Engineer: The target is the phage gp6-like head-tail connector protein from Bacillota: MSSADVLVECKRGMDIPDDNTEFDGVLSQKIMIVKAFARGAGVSDAMLADDLGIGMIVLGVSDLWNQESGEVKFSSAFQLFLNQLAIRSRG

The starting nanobody, numbered sequentially like the target, is: QVQLVESGGGLVQPGGSLRLSCAASRSVSPRSLWGWYRQAPGKERESVASHLSVGIIPYADSVKGRFTISRDNAKNTVYLQMNSLKPEDTAVYYCTTKSLRNGVESWGQGTQVTVSS

All structures and effects here are computed, not measured by experiment.

In the binder, Arg31 meets the target's Arg12 and Asp15, while Leu100 packs against its Gly13 and Ser62 and makes backbone hydrogen bonds to Ser62 and Asn66. Could Arg31Glu with Leu100Tyr weaken the interaction?

Analyst: Yes, it likely weakens it greatly, and no reliable pose emerges. Glutamate may repel the target's Asp15, or tyrosine may crowd the leucine's site.

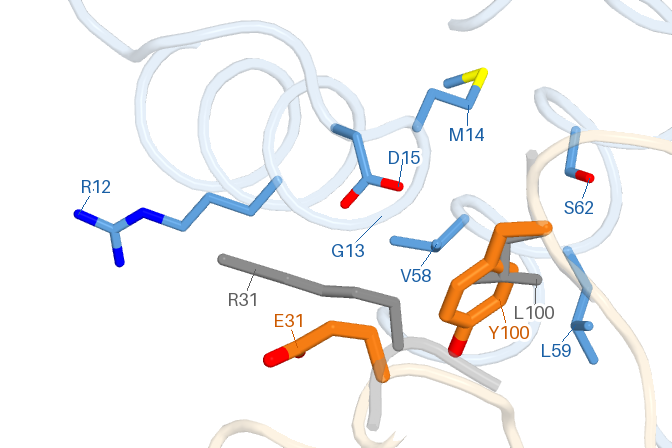
Arg31Glu and Leu100Tyr overlaid on the earlier pose near target Asp15 and Ser62, with old side chains gray, new ones orange and target residues blue. These views use one predicted model apiece and draw its polar contacts as dashes; the text counts only contacts that most of the models share.

Engineer: At those same positions, is binding preserved with Arg31Lys and Leu100Pro?

Analyst: No, predicted binding falls sharply, with no dependable pose. Lysine keeps the charge, but proline lacks a backbone NH and may distort CDR3.

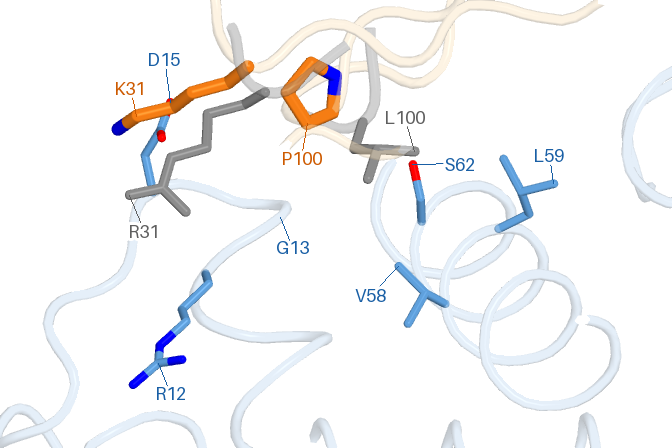
Arg31Lys and Leu100Pro overlaid on the earlier pose near target Asp15 and Ser62.

Engineer: The binder's Val54 has no stable contact. What happens with Val54Tyr plus Leu100Thr?

Analyst: Binding probably deteriorates badly, and placement is uncertain. Threonine may be too short to pack as leucine does, though the tyrosine could also contribute.

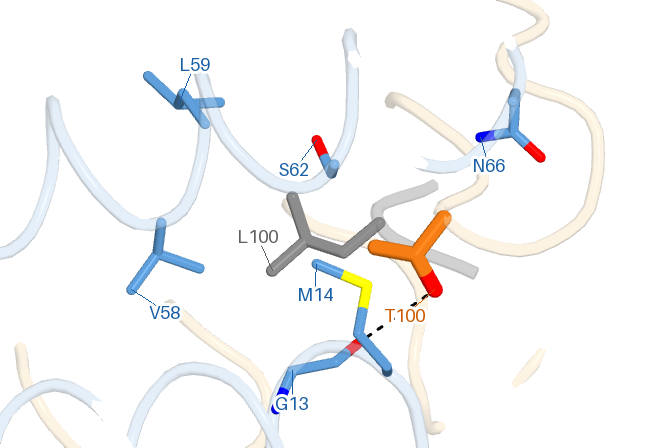
Leu100Thr near target Gly13, Ser62 and Asn66.

Engineer: Ser50 in CDR2 grazes the target's Phe81. Could Ser50Arg weaken the interaction?

Analyst: Yes, a large loss is predicted, without a trustworthy pose. A long, charged side chain probably fits poorly on this hydrophobic surface.

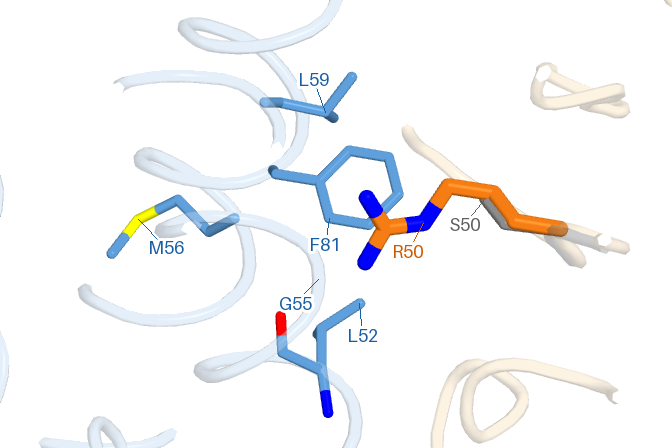
Ser50Arg overlaid on the earlier pose near target Leu59 and Phe81.

Engineer: The binder's Ile56 brushes the target's Asp51 and Ile54, and its Tyr59 brushes Arg88. Is binding preserved with Ile56Tyr and Tyr59Phe?

Analyst: No, it is expected to drop steeply. No convincing pose forms, and such light contacts don't explain why.

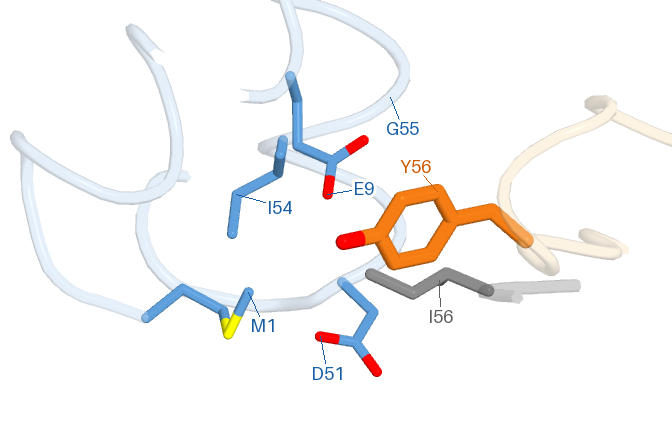
Ile56Tyr near target Asp51 and Ile54.

Engineer: What happens when Arg31Phe joins Ile56Pro, changing the residues beside the target's Asp15 and Asp51?

Analyst: Binding probably deteriorates severely, leaving the pose unresolved. Phenylalanine cannot form the salt bridge, and proline may bend CDR2.

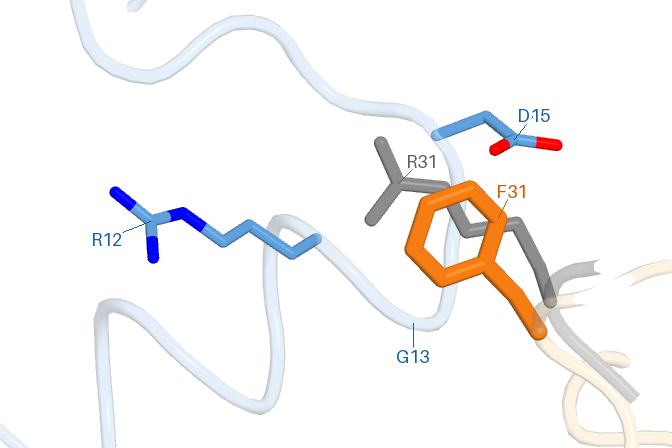
Arg31Phe overlaid on the earlier pose near target Arg12 and Asp15.

Engineer: Like Arg31, the binder's Arg101 pairs with the target's Asp15, and its backbone bonds to Asn66. Could Arg31Lys with Arg101Gln weaken the interaction?

Analyst: Yes, it likely weakens it, with no reliable placement. Less positive charge near the aspartate is a plausible cause.

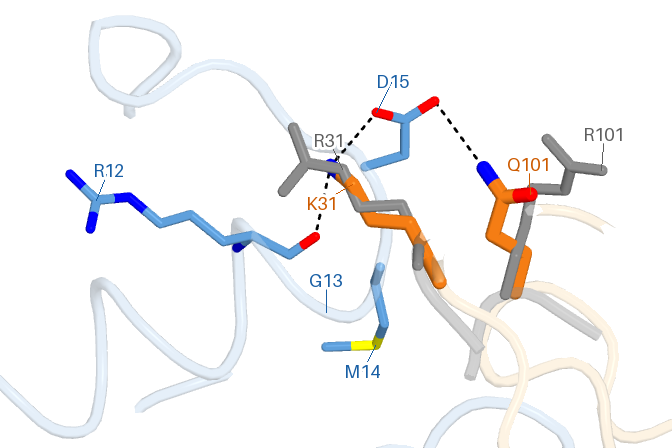
Arg31Lys and Arg101Gln near target Arg12 and Asp15.

Engineer: Gly103 in CDR3 lies just within reach of the target's Asn66. Is binding preserved with Gly103Tyr and Arg31Tyr?

Analyst: No, it is predicted to be greatly reduced, and the pose is uncertain. Lost charge or lost loop flexibility could be responsible.

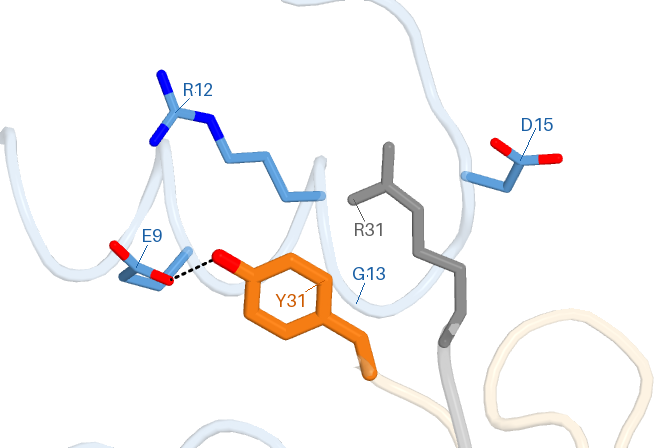
Arg31Tyr near target Arg12 and Asp15.

Engineer: The binder's Asn102 skims the target's Asn66, and its Glu105 hydrogen-bonds to the Ala77 backbone. What happens with Asn102Tyr and Glu105His?

Analyst: Binding probably deteriorates, with no credible pose. Histidine may fail to reproduce that bond, or tyrosine may be too bulky.

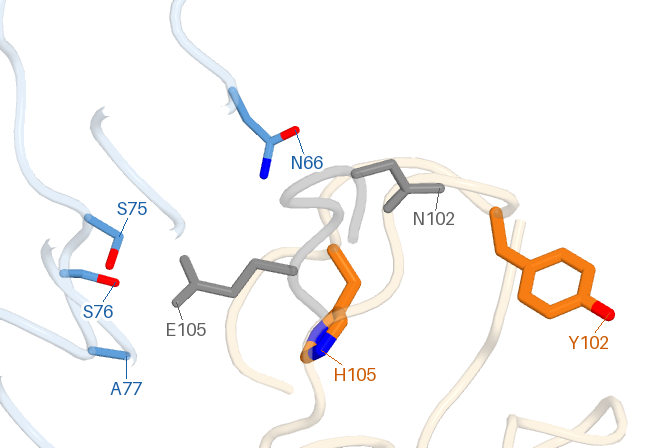
Asn102Tyr and Glu105His overlaid on the earlier pose near target Asn66 and Ala77.

Engineer: The binder's Lys98 rests on the target's Leu59 and forms a salt bridge with Asp63. Could Lys98Asp with Arg31His weaken the interaction?

Analyst: Yes, it likely does. Asp98 still touches the target's Leu59, and His31 its Arg12, but both salt bridges and the bond to the Arg12 backbone disappear. Packing alone seems unable to compensate.

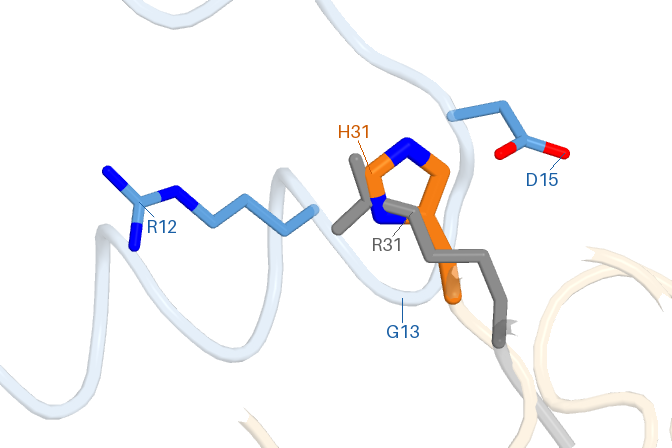
Arg31His near target Arg12 and Asp15.

Engineer: The binder's Leu52 lightly touches the target's Gly55. Is binding preserved with Leu52Asp and Ile56His?

Analyst: No, predicted binding is far weaker, with no settled pose. This stretch of CDR2 may need nonpolar side chains. The starting design remains the incumbent.

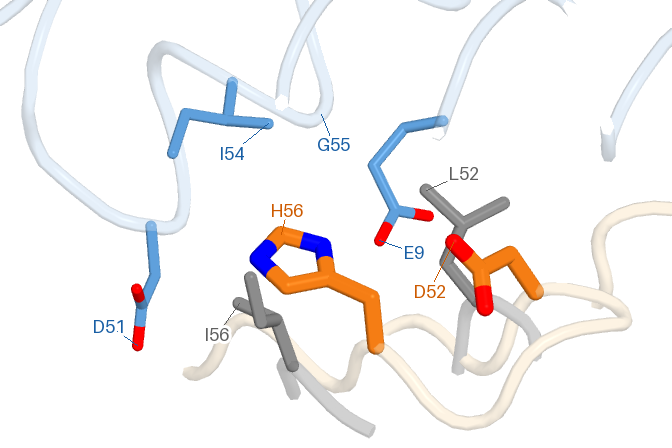
Leu52Asp and Ile56His near target Asp51 and Gly55.

Engineer: Pro58 in CDR2 packs against the target's Leu52. What happens with Pro58Ala?

Analyst: Binding probably improves greatly, and this variant becomes the incumbent. Ala58 sits against the target's Leu80 and Phe81. The binder's Ile57 gains a backbone hydrogen bond to the target's Gln84, and its Asp61 bonds to Asn83. Removing the ring apparently lets the strand settle against this helix.

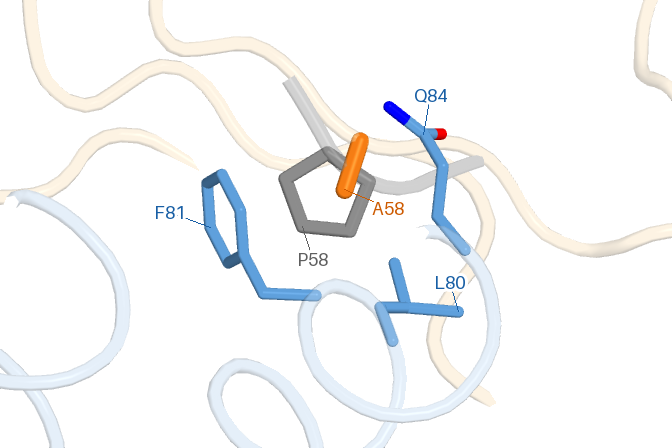
Pro58Ala near target Leu80, Phe81 and Gln84, with the old binder overlaid on the new pose.

Engineer: The incumbent's Gly103 still only grazes the target's Asn66. Could Gly103Leu weaken the interaction?

Analyst: Yes, it likely weakens it greatly. Leucine packs against the target's Asn66, but the backbone bond to that residue passes from the binder's Leu100 to Arg101. The binder also loses packing on the target's Leu59 and Asp15. Glycine may permit a loop shape that bulky residues disturb.

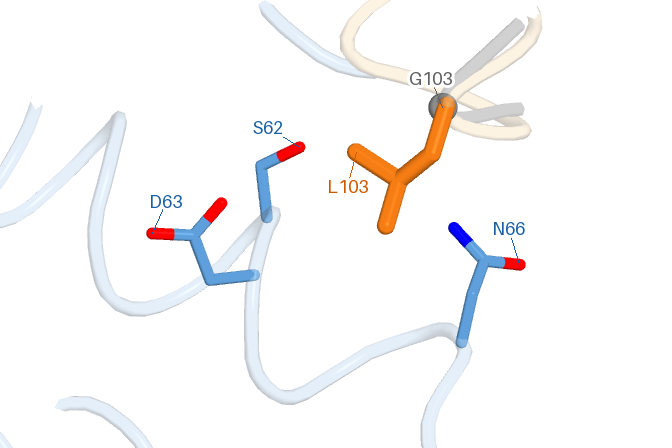
Gly103Leu near target Ser62, Asp63 and Asn66.

Engineer: The binder's Leu52 now packs against the target's Gly55. Is binding preserved with Leu52Glu?

Analyst: No, a steep fall is predicted. Glutamate only brushes the target's Val58, and CDR2 loses its Asp51 packing and Gln84 bond, despite a salt bridge gained between the binder's Arg101 and the target's Asp15. As with aspartate, an acid probably suits this nonpolar patch poorly.

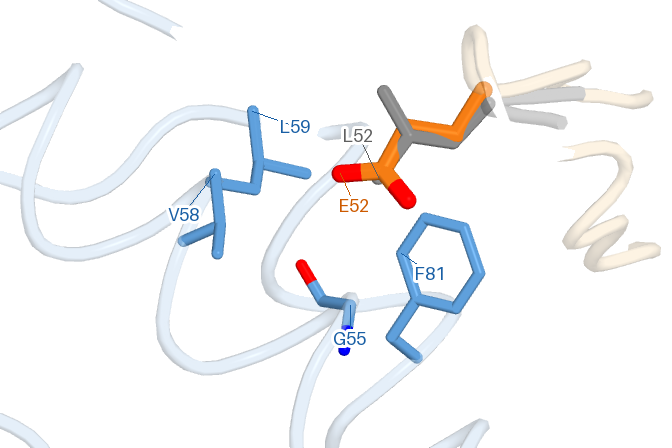
Leu52Glu near target Gly55, Val58 and Leu59.

Engineer: The binder's Ile57 bonds through its backbone to the target's Gln84, and its Lys98 pairs with Asp63. What happens with Ile57Thr and Lys98Arg?

Analyst: Binding probably improves, giving a new incumbent. Both contacts persist, and the binder's Tyr37 gains a hydrogen bond to the target's Ser76. Arginine may engage the aspartate better, but neither replacement can be credited separately.

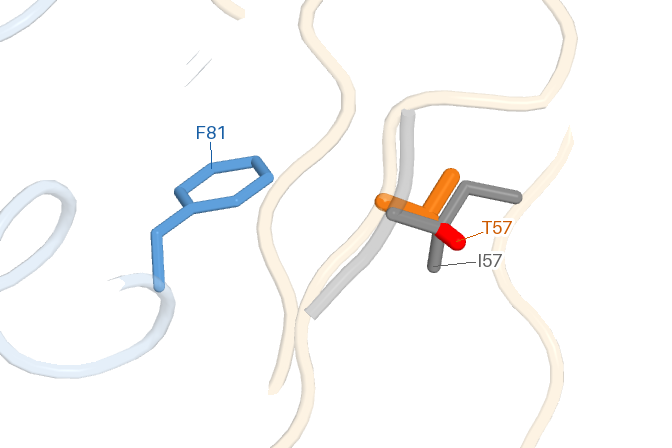
Ile57Thr near target Phe81.

Engineer: The binder's Arg31 and Leu100 both touch the target's Gly13, with Arg31 still paired to Asp15. Could Arg31Asn with Leu100Gly weaken the interaction?

Analyst: Yes, a large loss is expected. Asn31 keeps the bond to the target's Arg12 backbone but not the salt bridge. Gly100 retains only the bond to the target's Asn66, and the binder's Thr57 releases Gln84. Small gains elsewhere apparently cannot offset these losses.

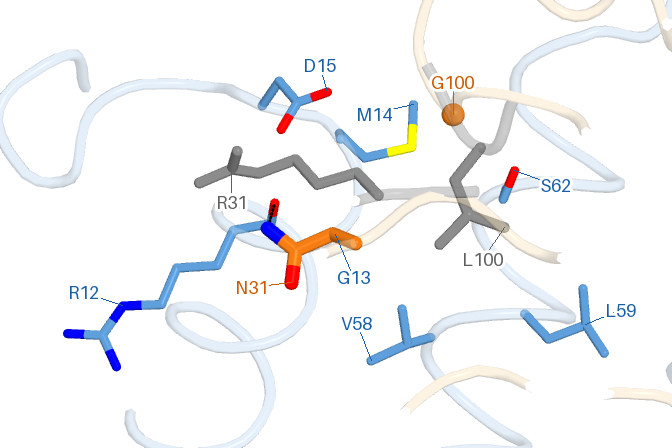
Arg31Asn and Leu100Gly near target Gly13, Asp15 and Ser62.

Engineer: The binder's Ala58 contacts the target's Leu80 and Phe81, and its Arg98 pairs with Asp63. Is binding preserved with the reversions Ala58Pro and Arg98Lys?

Analyst: No, it is predicted to be much reduced. Lysine keeps the salt bridge and proline adds packing on the target's Leu52, but the bonds from the binder's Thr57 to Gln84 and Asp61 to Asn83 vanish. Those arrived with Pro58Ala alone, so proline is the likelier cause.

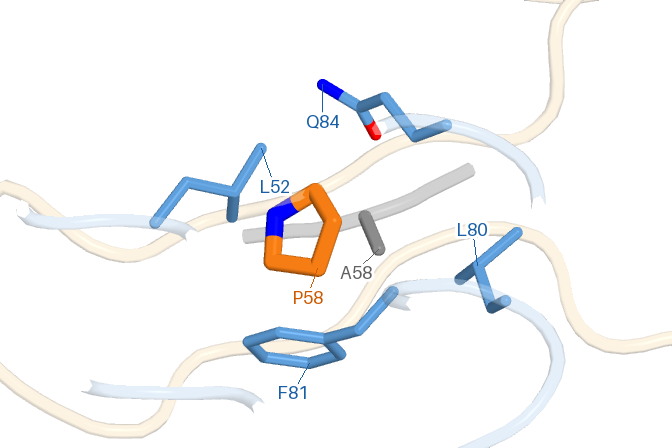
Ala58Pro near target Leu52, Leu80, Phe81 and Gln84.

Engineer: The binder's Ser32 has no lasting contact, and its Asn102 skims the target's Asn66. What happens with Ser32Ala and Asn102Ser?

Analyst: Binding probably improves, and this becomes the incumbent. Neither position gains contacts. The binder's Arg101 trades packing on the target's Asp15 for hydrogen bonds with Met14 and Trp65, while its Arg31 loses the salt bridge and sits near the like-charged Arg12. The loops may settle better, though the contacts don't clearly explain the gain.

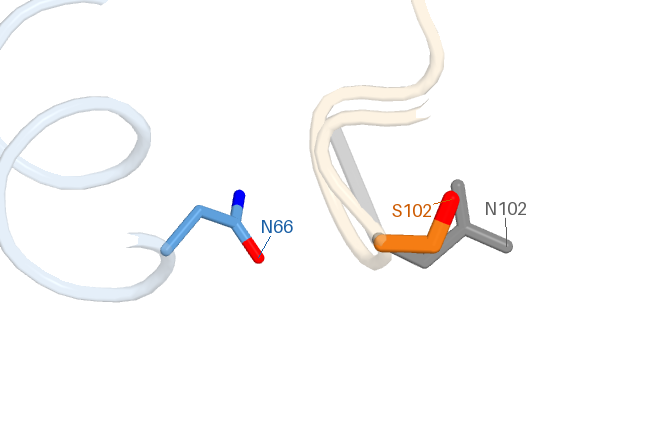
Asn102Ser near target Asn66.

Engineer: The binder's Ala58 still rests on the target's Leu80 and Phe81. Could Ala58Ile weaken the interaction?

Analyst: Yes, it likely weakens it greatly. Isoleucine also reaches the target's Leu52 and Gln84, but the binder's Thr57 and Tyr59 both lose their backbone bonds to Gln84. Like proline, it probably holds the strand away from the helix.

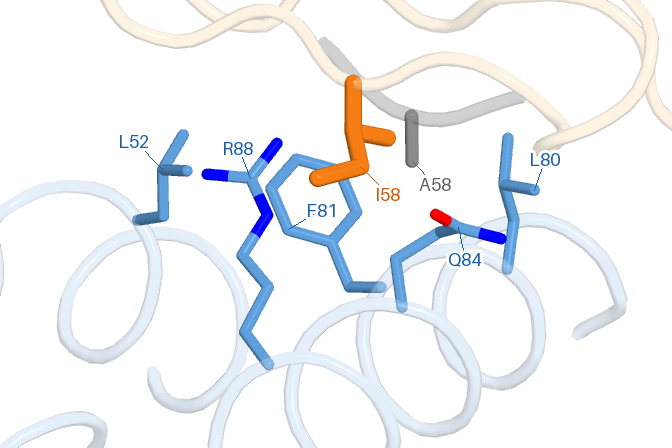
Ala58Ile near target Leu52, Leu80, Phe81 and Gln84.

Engineer: Which design is best overall?

Analyst: The incumbent with Ser32Ala, Ile57Thr, Pro58Ala, Lys98Arg and Asn102Ser has a confidently modelled interface and is predicted to bind far better than the start: QVQLVESGGGLVQPGGSLRLSCAASRSVSPRALWGWYRQAPGKERESVASHLSVGITAYADSVKGRFTISRDNAKNTVYLQMNSLKPEDTAVYYCTTRSLRSGVESWGQGTQVTVSS

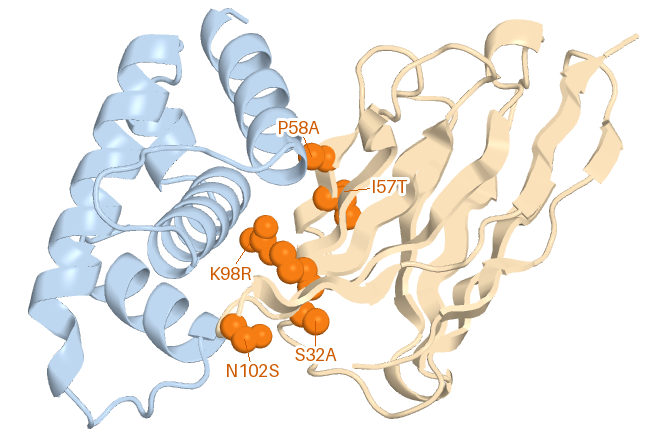
The final complex, with the target pale blue, the binder pale orange and side chains that differ from the start as orange spheres.

Engineer: What does this target want from a binder?

Analyst: The predictions favor alanine at binder position 58, small enough to fit against the target's Leu80 and Phe81 while the neighboring backbone bonds to Gln84. They also favor a small residue at binder position 50, leucine at 52 against the target's Gly55, and glycine at 103.

Evidence from paired replacements is less certain, but supports a positive side chain at binder position 98 for the target's Asp63, leucine at 100 against Gly13 and Ser62, isoleucine at 56, and arginines at 31 and 101 near the target's Arg12 to Asp15 stretch.

The predictions disfavor proline or bulk at binder position 58, acids at 52, arginine at 50 and large residues at 103. Added packing tends not to pay here when it costs the backbone hydrogen bonds to the target's Gln84 or shifts those to Asn66.